Engineer: The target is the transcriptional regulatory protein TcrA, with this sequence: MRLLIVEDEKRLATSLARGLTAEGFAVDVVHDGLEGLHLAGQGLHDLVILDIMLPGMNGYRICAALRAAGHETPILMLTAKDGEYDEAEGLDTGADDYLTKPFSYVVLVARVRALLRRRAGSASPVLTAGTLRMDTAARRVHRGEEEVALTAKEFAVLEQLVLRAGEVVSKADILEHVWDFAYDGDPNIVEVYISTLRRKLGATAIRTVRGAGYRLEAL
The starting binder design is: DDDLRRDLRRLFDLLRQFPDSFFREFARRLREAVRRGSRREIFELLQRHEQELNRRWRRREFAGEDGDIKFWRLKRLIRILLRRLARQ

A model of the two together, with the target as the first chain:
């Protein structure tokens, strides 16, 4: 899952990015409202964390512009006080949730995961494929009764395959959703993670479809 | 700026791998902007083409066995160049 943080306070943005990266997200960060609007308007992020008070363009106007352009990407707004967004000209900006500063990091992550589940049409944080169970809230994976230990990146790659179980997921789609925009390395890094997942889940767990990508097989 | 020149050369090399007239025109206009030495023109050109590339990406408008990977590389290189050009 790939997130965009639009937040002008660099210490806060860095702290959020580090924490969300540790949760297994690819995280892009910008500090300017106009750059935030530009990147969010590309339609490549699964969720946007958007501060209201930004240089260039305020968060209410960014959210409204994205919705007017037909973008339905989940938006979590960060606000300084409850009263401030009540004063936002009475506009229904189309944001999906609001979180008042100061906020606990645990609450932020829970809100992000809830919004992503709603977008996927699932009320449960548990993804299943055959005997494989992925708890995306607890970040735990089981094959039958056996827990399988995954790194954050291994979990994120597997999640892409489980979200599209029975479908072929291209290497480029995995790269786009699991690595942030600063990564310009070898796209074959995906093959390293697929090899590791096969070792941990079983040699037949993931099929390579030559020229097209990877498919999670029933376990 | 040696990093900028290196990354622009990488971009021109990558654009030659796309036979579509859109990419040939992109390369032509970019070469002219580089010849004029205009960082602003280069930035604006890259930004407009990034928007179109991301639109094509979402609609899966790329061809060839490795078309998606070539497209992914192009998008990332343009993003790197945009960030370099934005830093004065």
Structures and binding effects alike are computed, the effects predicted by scoring modelled interfaces, and nothing here is measured. The first edit is Q47N/R58N, both on the binder's helix 3. What does it do?

Analyst: It is predicted to weaken binding, so the start remains the running best. There, binder Q47 packs against target H38, while R58 hydrogen-bonds to the backbone of target Q42 and packs on G43. With both asparagines, the model finds no dependable placement, so there are no new contacts to compare. One plausible reason is reach: asparagine is much shorter than arginine.

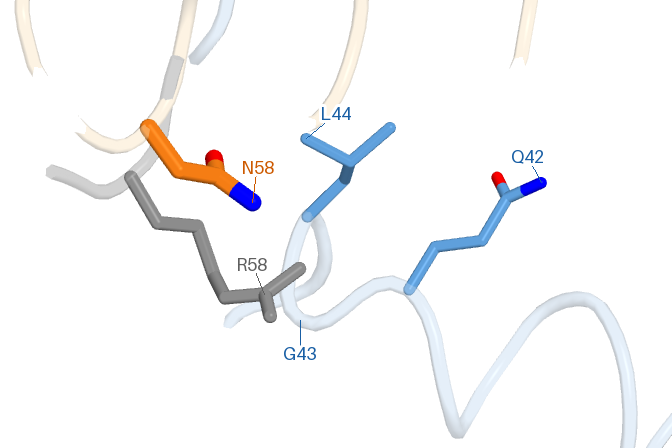
Close-up of R58N, with the old side chain in gray, the new one in orange and target residues Q42, G43 and L44 in blue. In every panel, a dashed line is a polar contact in that particular model; only those that persist from model to model count as bonds in the text.

Engineer: Next is Q47M/A86F, on helix 3 and near the end of helix 4.

Analyst: This pair is predicted to strengthen binding, and becomes the running best. M47 still packs on target H38, as Q47 did. At 86, alanine has no steady contact, whereas phenylalanine packs on target D32. The added contact surface of F86 may help, but the two edits are not separated.

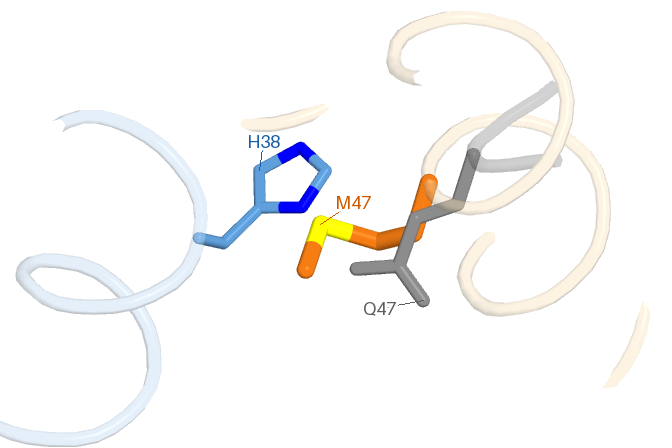
Close-up of Q47M beside target residue H38.

Engineer: And Q51T/R76I, on helices 3 and 4?

Analyst: Binding is predicted to weaken greatly, and the running best stays. Q51 packs on target Q42. R76 does far more: a salt bridge with E176, hydrogen bonds to the backbone of W179 and D180, and packing on F181, despite sitting near the like-charged R2. The variant has no reliable modelled pose. Isoleucine cannot supply a charge opposite E176, which probably matters, though Q51T came along too.

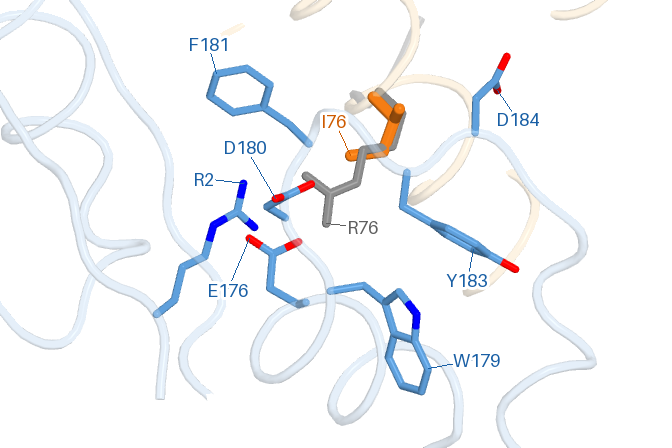
Close-up of R76I, with target residues R2, E176, W179, D180, F181, Y183 and D184.

Engineer: Now R60E/I69V/R79K. Position 60 is in a loop, the others on helix 4.

Analyst: The three together are predicted to weaken binding by a wide margin, so they are dropped. In the running best, R60 forms a salt bridge with target D173, close to R164; I69 packs on K171, A172 and P187; R79 pairs with E35 and packs on L39 and F181. No trustworthy pose replaces these. R60E puts a negative charge near D173, a likely problem. R79K keeps its positive charge, so charge loss cannot be the complaint there.

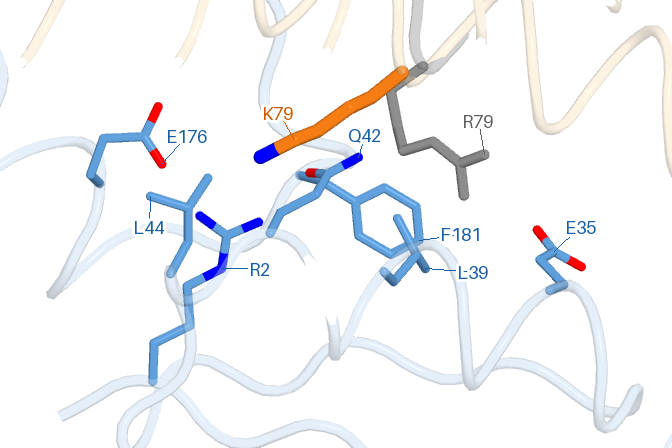
Close-up of R79K, with target residues R2, E35, L39, Q42, L44, E176 and F181.

Engineer: Q51L/R79W revisits two of those positions. How does it fare?

Analyst: Badly: it is predicted to weaken binding greatly, and the running best is unchanged. Q51 again starts out packed on target Q42, and R79 again pairs with E35 and packs on L39 and F181. The variant's pose is too uncertain to read. Tryptophan is large and aromatic but has no charge to offer E35, which may be the cost; Q51L could contribute.

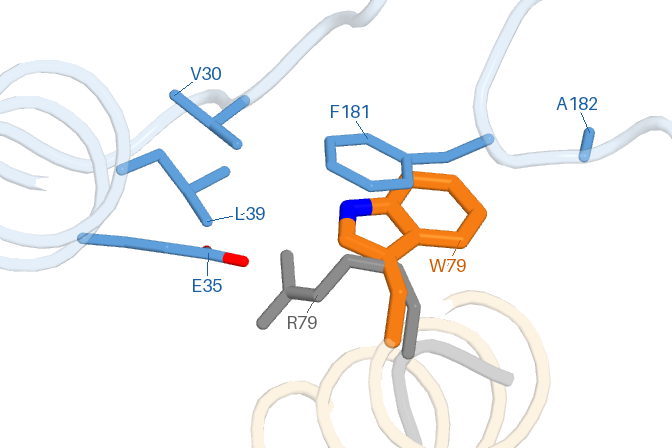
Close-up of R79W, with target residues V30, E35, L39, F181 and A182.

Engineer: What about R58H/D68Y, on helices 3 and 4?

Analyst: Also a large predicted weakening, and not carried forward. R58 hydrogen-bonds to the backbone of target Q42; D68 hydrogen-bonds to S170 and packs on A172. The model gives no firm arrangement for the replacements. Tyrosine is much bulkier than aspartate and may not fit there, but the pair cannot be untangled.

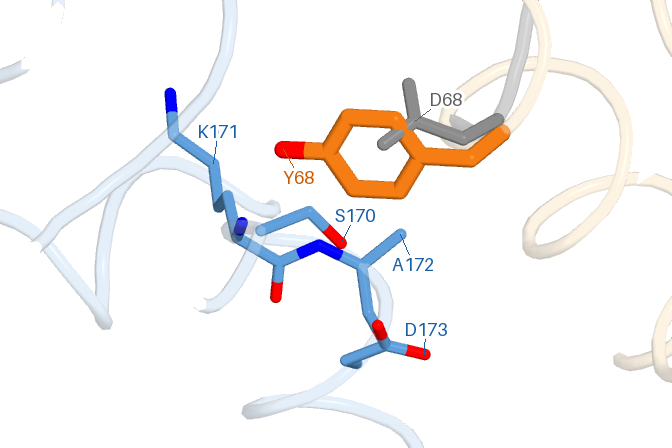
Close-up of D68Y, the variant laid onto the earlier design's pose, with target residues S170, K171, A172 and D173.

Engineer: Then E50Q/R58V on helix 3, with R73E on helix 4.

Analyst: This design is predicted to weaken binding greatly, leaving the running best in place. E50 hydrogen-bonds to target H38, R58 to the backbone of Q42, and R73 packs on P187. None of this can be traced in the variant, which lacks a confident pose. Valine's side chain cannot hydrogen-bond to Q42, a probable part of the loss.

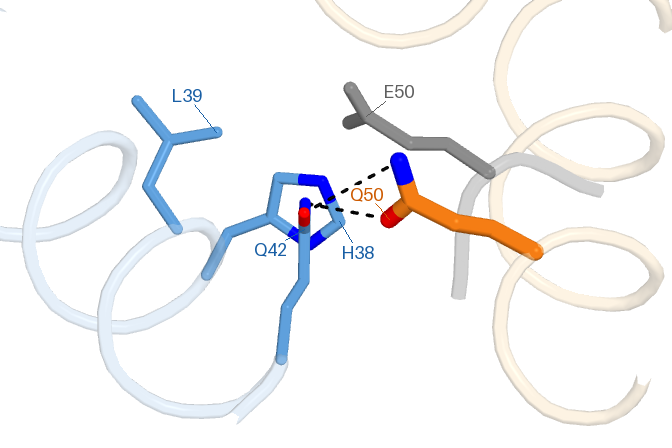
Close-up of E50Q, with target residues H38, L39 and Q42.

Engineer: F62Y/K75R/R83H comes next: 62 in the loop, 75 and 83 on helix 4.

Analyst: Here binding is predicted to strengthen greatly, and this is the new running best. R75 keeps the salt bridge K75 had with target E176. R83 packs only on F181; H83 packs on V30 and F181 and hydrogen-bonds to E35. Position 62 has no steady contact either way. Elsewhere, R58 gains packing on L44, and E65 on G211. Histidine's aromatic, polar ring plausibly suits F181 and E35 together, though the gain belongs to the set.

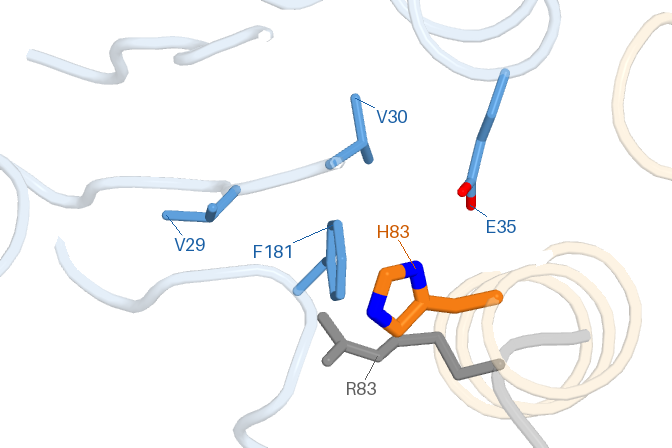
Close-up of R83H, with target residues V29, V30, E35 and F181.

Engineer: Now R79Q/I80R, neighbours on helix 4.

Analyst: The pair is predicted to weaken binding, so the running best holds. Q79 swaps the salt bridge with target E35, and the packing on L39 and F181, for a hydrogen bond to R2. R80 keeps I80's packing on D184 and adds a salt bridge to it. Meanwhile N54 and R58 lose their packing on L44. Uncharged glutamine cannot replace the ion pair with E35, which may outweigh what R80 adds.

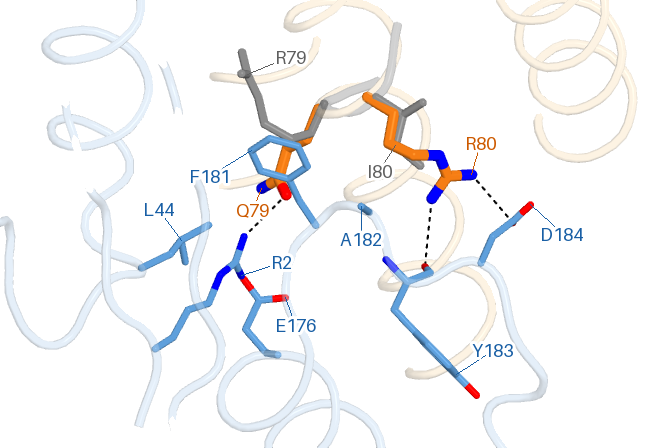
Close-up of R79Q/I80R, with target residues R2, L44, E176, F181, A182, Y183 and D184.

Engineer: And R76D/H83M/F86L, all on helix 4?

Analyst: Predicted binding weakens greatly, and none of the three is kept. R76 hydrogen-bonds to the backbone of target L175, W179 and D180 and packs on F181. H83 packs on V30 and F181 and hydrogen-bonds to E35, on which F86 also packs. The variant's contacts are not resolved. R76D sets a negative charge near acidic E176 and D180, a likely source of trouble.

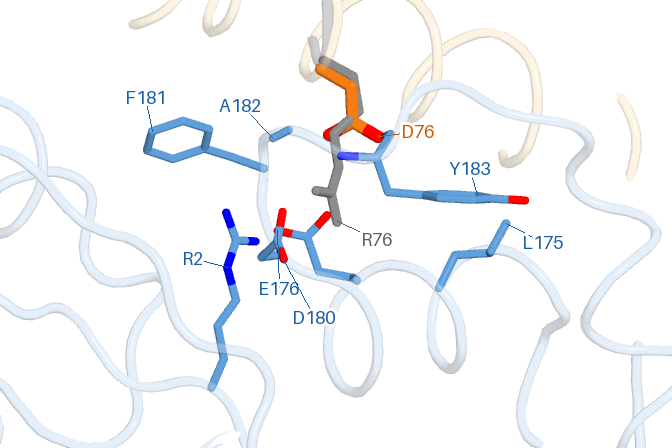
Close-up of R76D, the variant laid onto the earlier design's pose, with target residues R2, L175, E176, D180, F181, A182 and Y183.

Engineer: R73Y/R75H, also on helix 4?

Analyst: Another large predicted weakening; the running best stands. R73 hydrogen-bonds to the backbone of target D184 and G185 and packs on P187, while R75 has its salt bridge with E176. No dependable pose shows what follows. Tyrosine is neutral and histidine usually mostly so, and the missing positive charge may hurt beside these acidic residues.

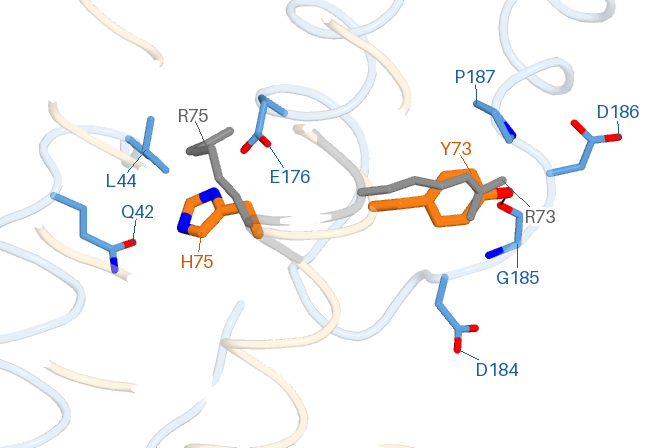
Close-up of R73Y/R75H, with target residues Q42, L44, E176, D184, G185, D186 and P187.

Engineer: Q51T/D68A/I80R brings back two earlier edits, Q51T and I80R, in new company.

Analyst: This time binding is predicted to strengthen, and the design becomes the running best. T51 hydrogen-bonds to target Q42, which Q51 only grazed. A68 has less contact with A172 than D68 had. I80 packs on D184 alone; R80 packs on F181, A182 and D184, hydrogen-bonds to the backbone of Y183 and forms a salt bridge with D184. R76 also regains its salt bridge with E176. Arginine's positive charge opposite D184 is a sensible explanation, but the edits are not isolated.

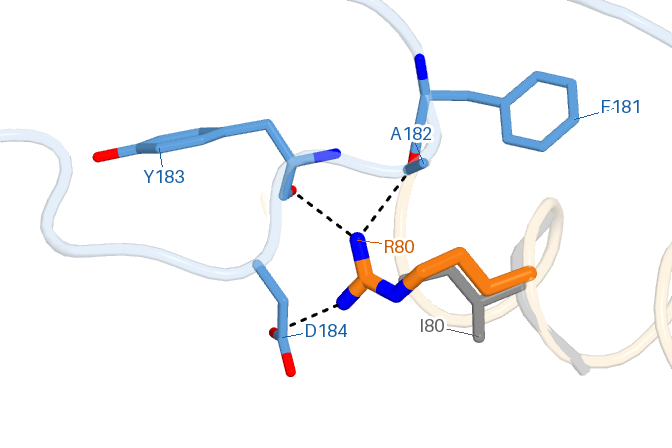
Close-up of I80R, with target residues F181, A182, Y183 and D184.

Engineer: Next, R6G on helix 1, N54D on helix 3 and R79L on helix 4.

Analyst: Together they are predicted to weaken binding greatly, and are set aside. R6 has no steady contact. N54 hydrogen-bonds to target Q42 and packs on L44; R79 holds E35, L39 and F181. The variant yields no confident pose. Leucine can still pack but cannot pair with E35, which may explain part of the loss.

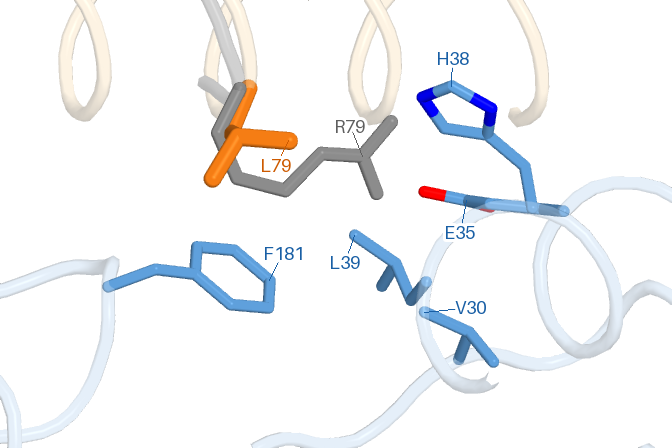
Close-up of R79L, with target residues V30, E35, H38, L39 and F181.

Engineer: N54L/R87Q, on helices 3 and 4?

Analyst: It is predicted to weaken binding, so the running best remains. L54 packs on target Q42 and L44 but loses N54's hydrogen bond to Q42, as a nonpolar side chain must. E50 picks up a bond to Q42 while T51 drops one, and R60 loses its salt bridge with D173. Q87 makes only faint contact with K10 and H31.

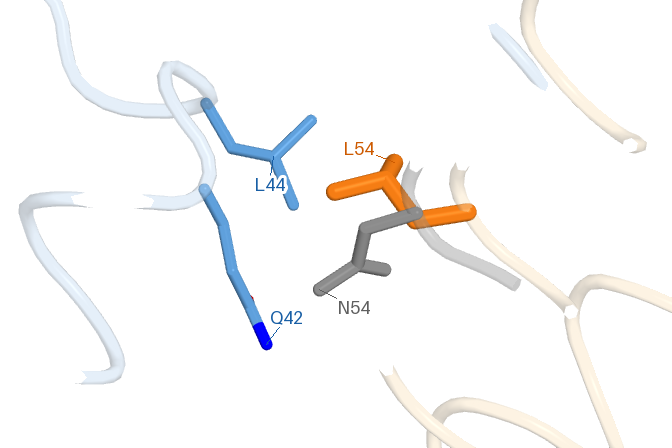
Close-up of N54L, with target residues Q42 and L44.

Engineer: And E50Q/R75Y/R80G, one on helix 3 and two on helix 4?

Analyst: The prediction is a large weakening, and the running best is kept. E50 hydrogen-bonds to target H38, R75 pairs with E176, and R80 makes its many contacts around D184. The variant has no reliable pose. Glycine has no side chain to make any of R80's contacts, a probable factor among three edits.

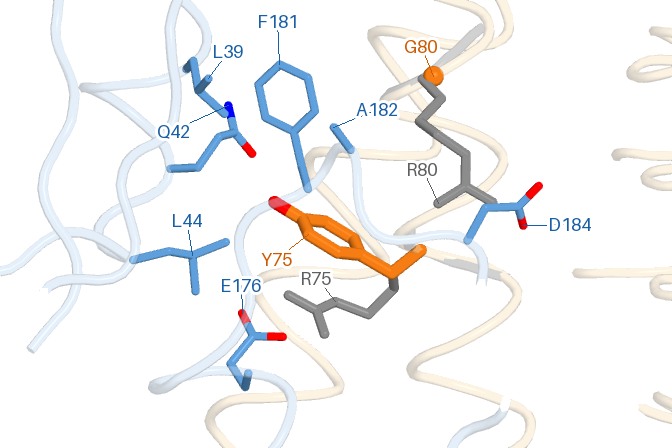
Close-up of R80G/R75Y, the variant laid onto the earlier design's pose, with target residues L39, Q42, L44, E176, F181, A182 and D184.

Engineer: That was the last edit. Which design is best overall?

Analyst: The one carrying Q51T/D68A/I80R on top of Q47M/A86F and F62Y/K75R/R83H. It is predicted to bind far more strongly than the start.
Final design: DDDLRRDLRRLFDLLRQFPDSFFREFARRLREAVRRGSRREIFELLMRHETELNRRWRRREYAGEDGAIKFWRLRRLIRRLLHRLFRQ

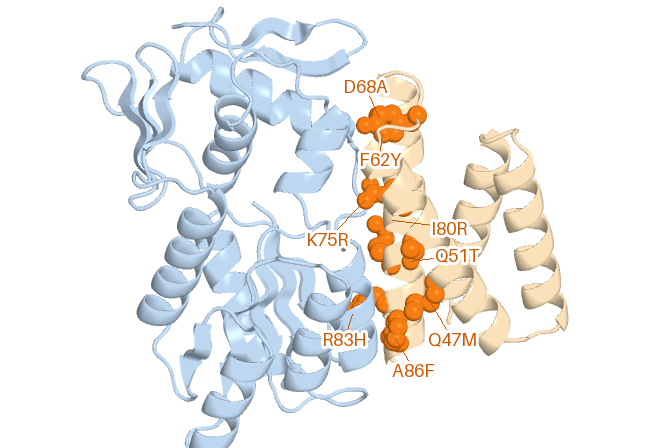
The whole final complex, target in pale blue and binder in pale orange, with side chains that differ from the start as orange spheres.

Engineer: So what does this target want from a binder?

Analyst: The predictions favor a basic helix 4 against the target's acidic patches. Arginines at 75, 76, 79 and 80 face E176, E35 and D184, with F181 packed among them. K, W, Q and L at 79 all sit in weaker designs, as do I and D at 76, though always with other edits. At 75, lysine or arginine serves; H and Y appear only in losing sets. R73 is best left alone.

Near the end of that helix, H83 and F86 are favored. On helix 3, keep R58 for the backbone of Q42, N54 for its side chain, and E50 for H38; methionine suits 47 and threonine 51. Small alanine is tolerated at 68, where tyrosine looks risky.

Avoid acidic or nonpolar replacements for the contacting arginines, and do not assume extra packing repays a lost polar contact. Most edits came in groups, so these are leanings, not proofs.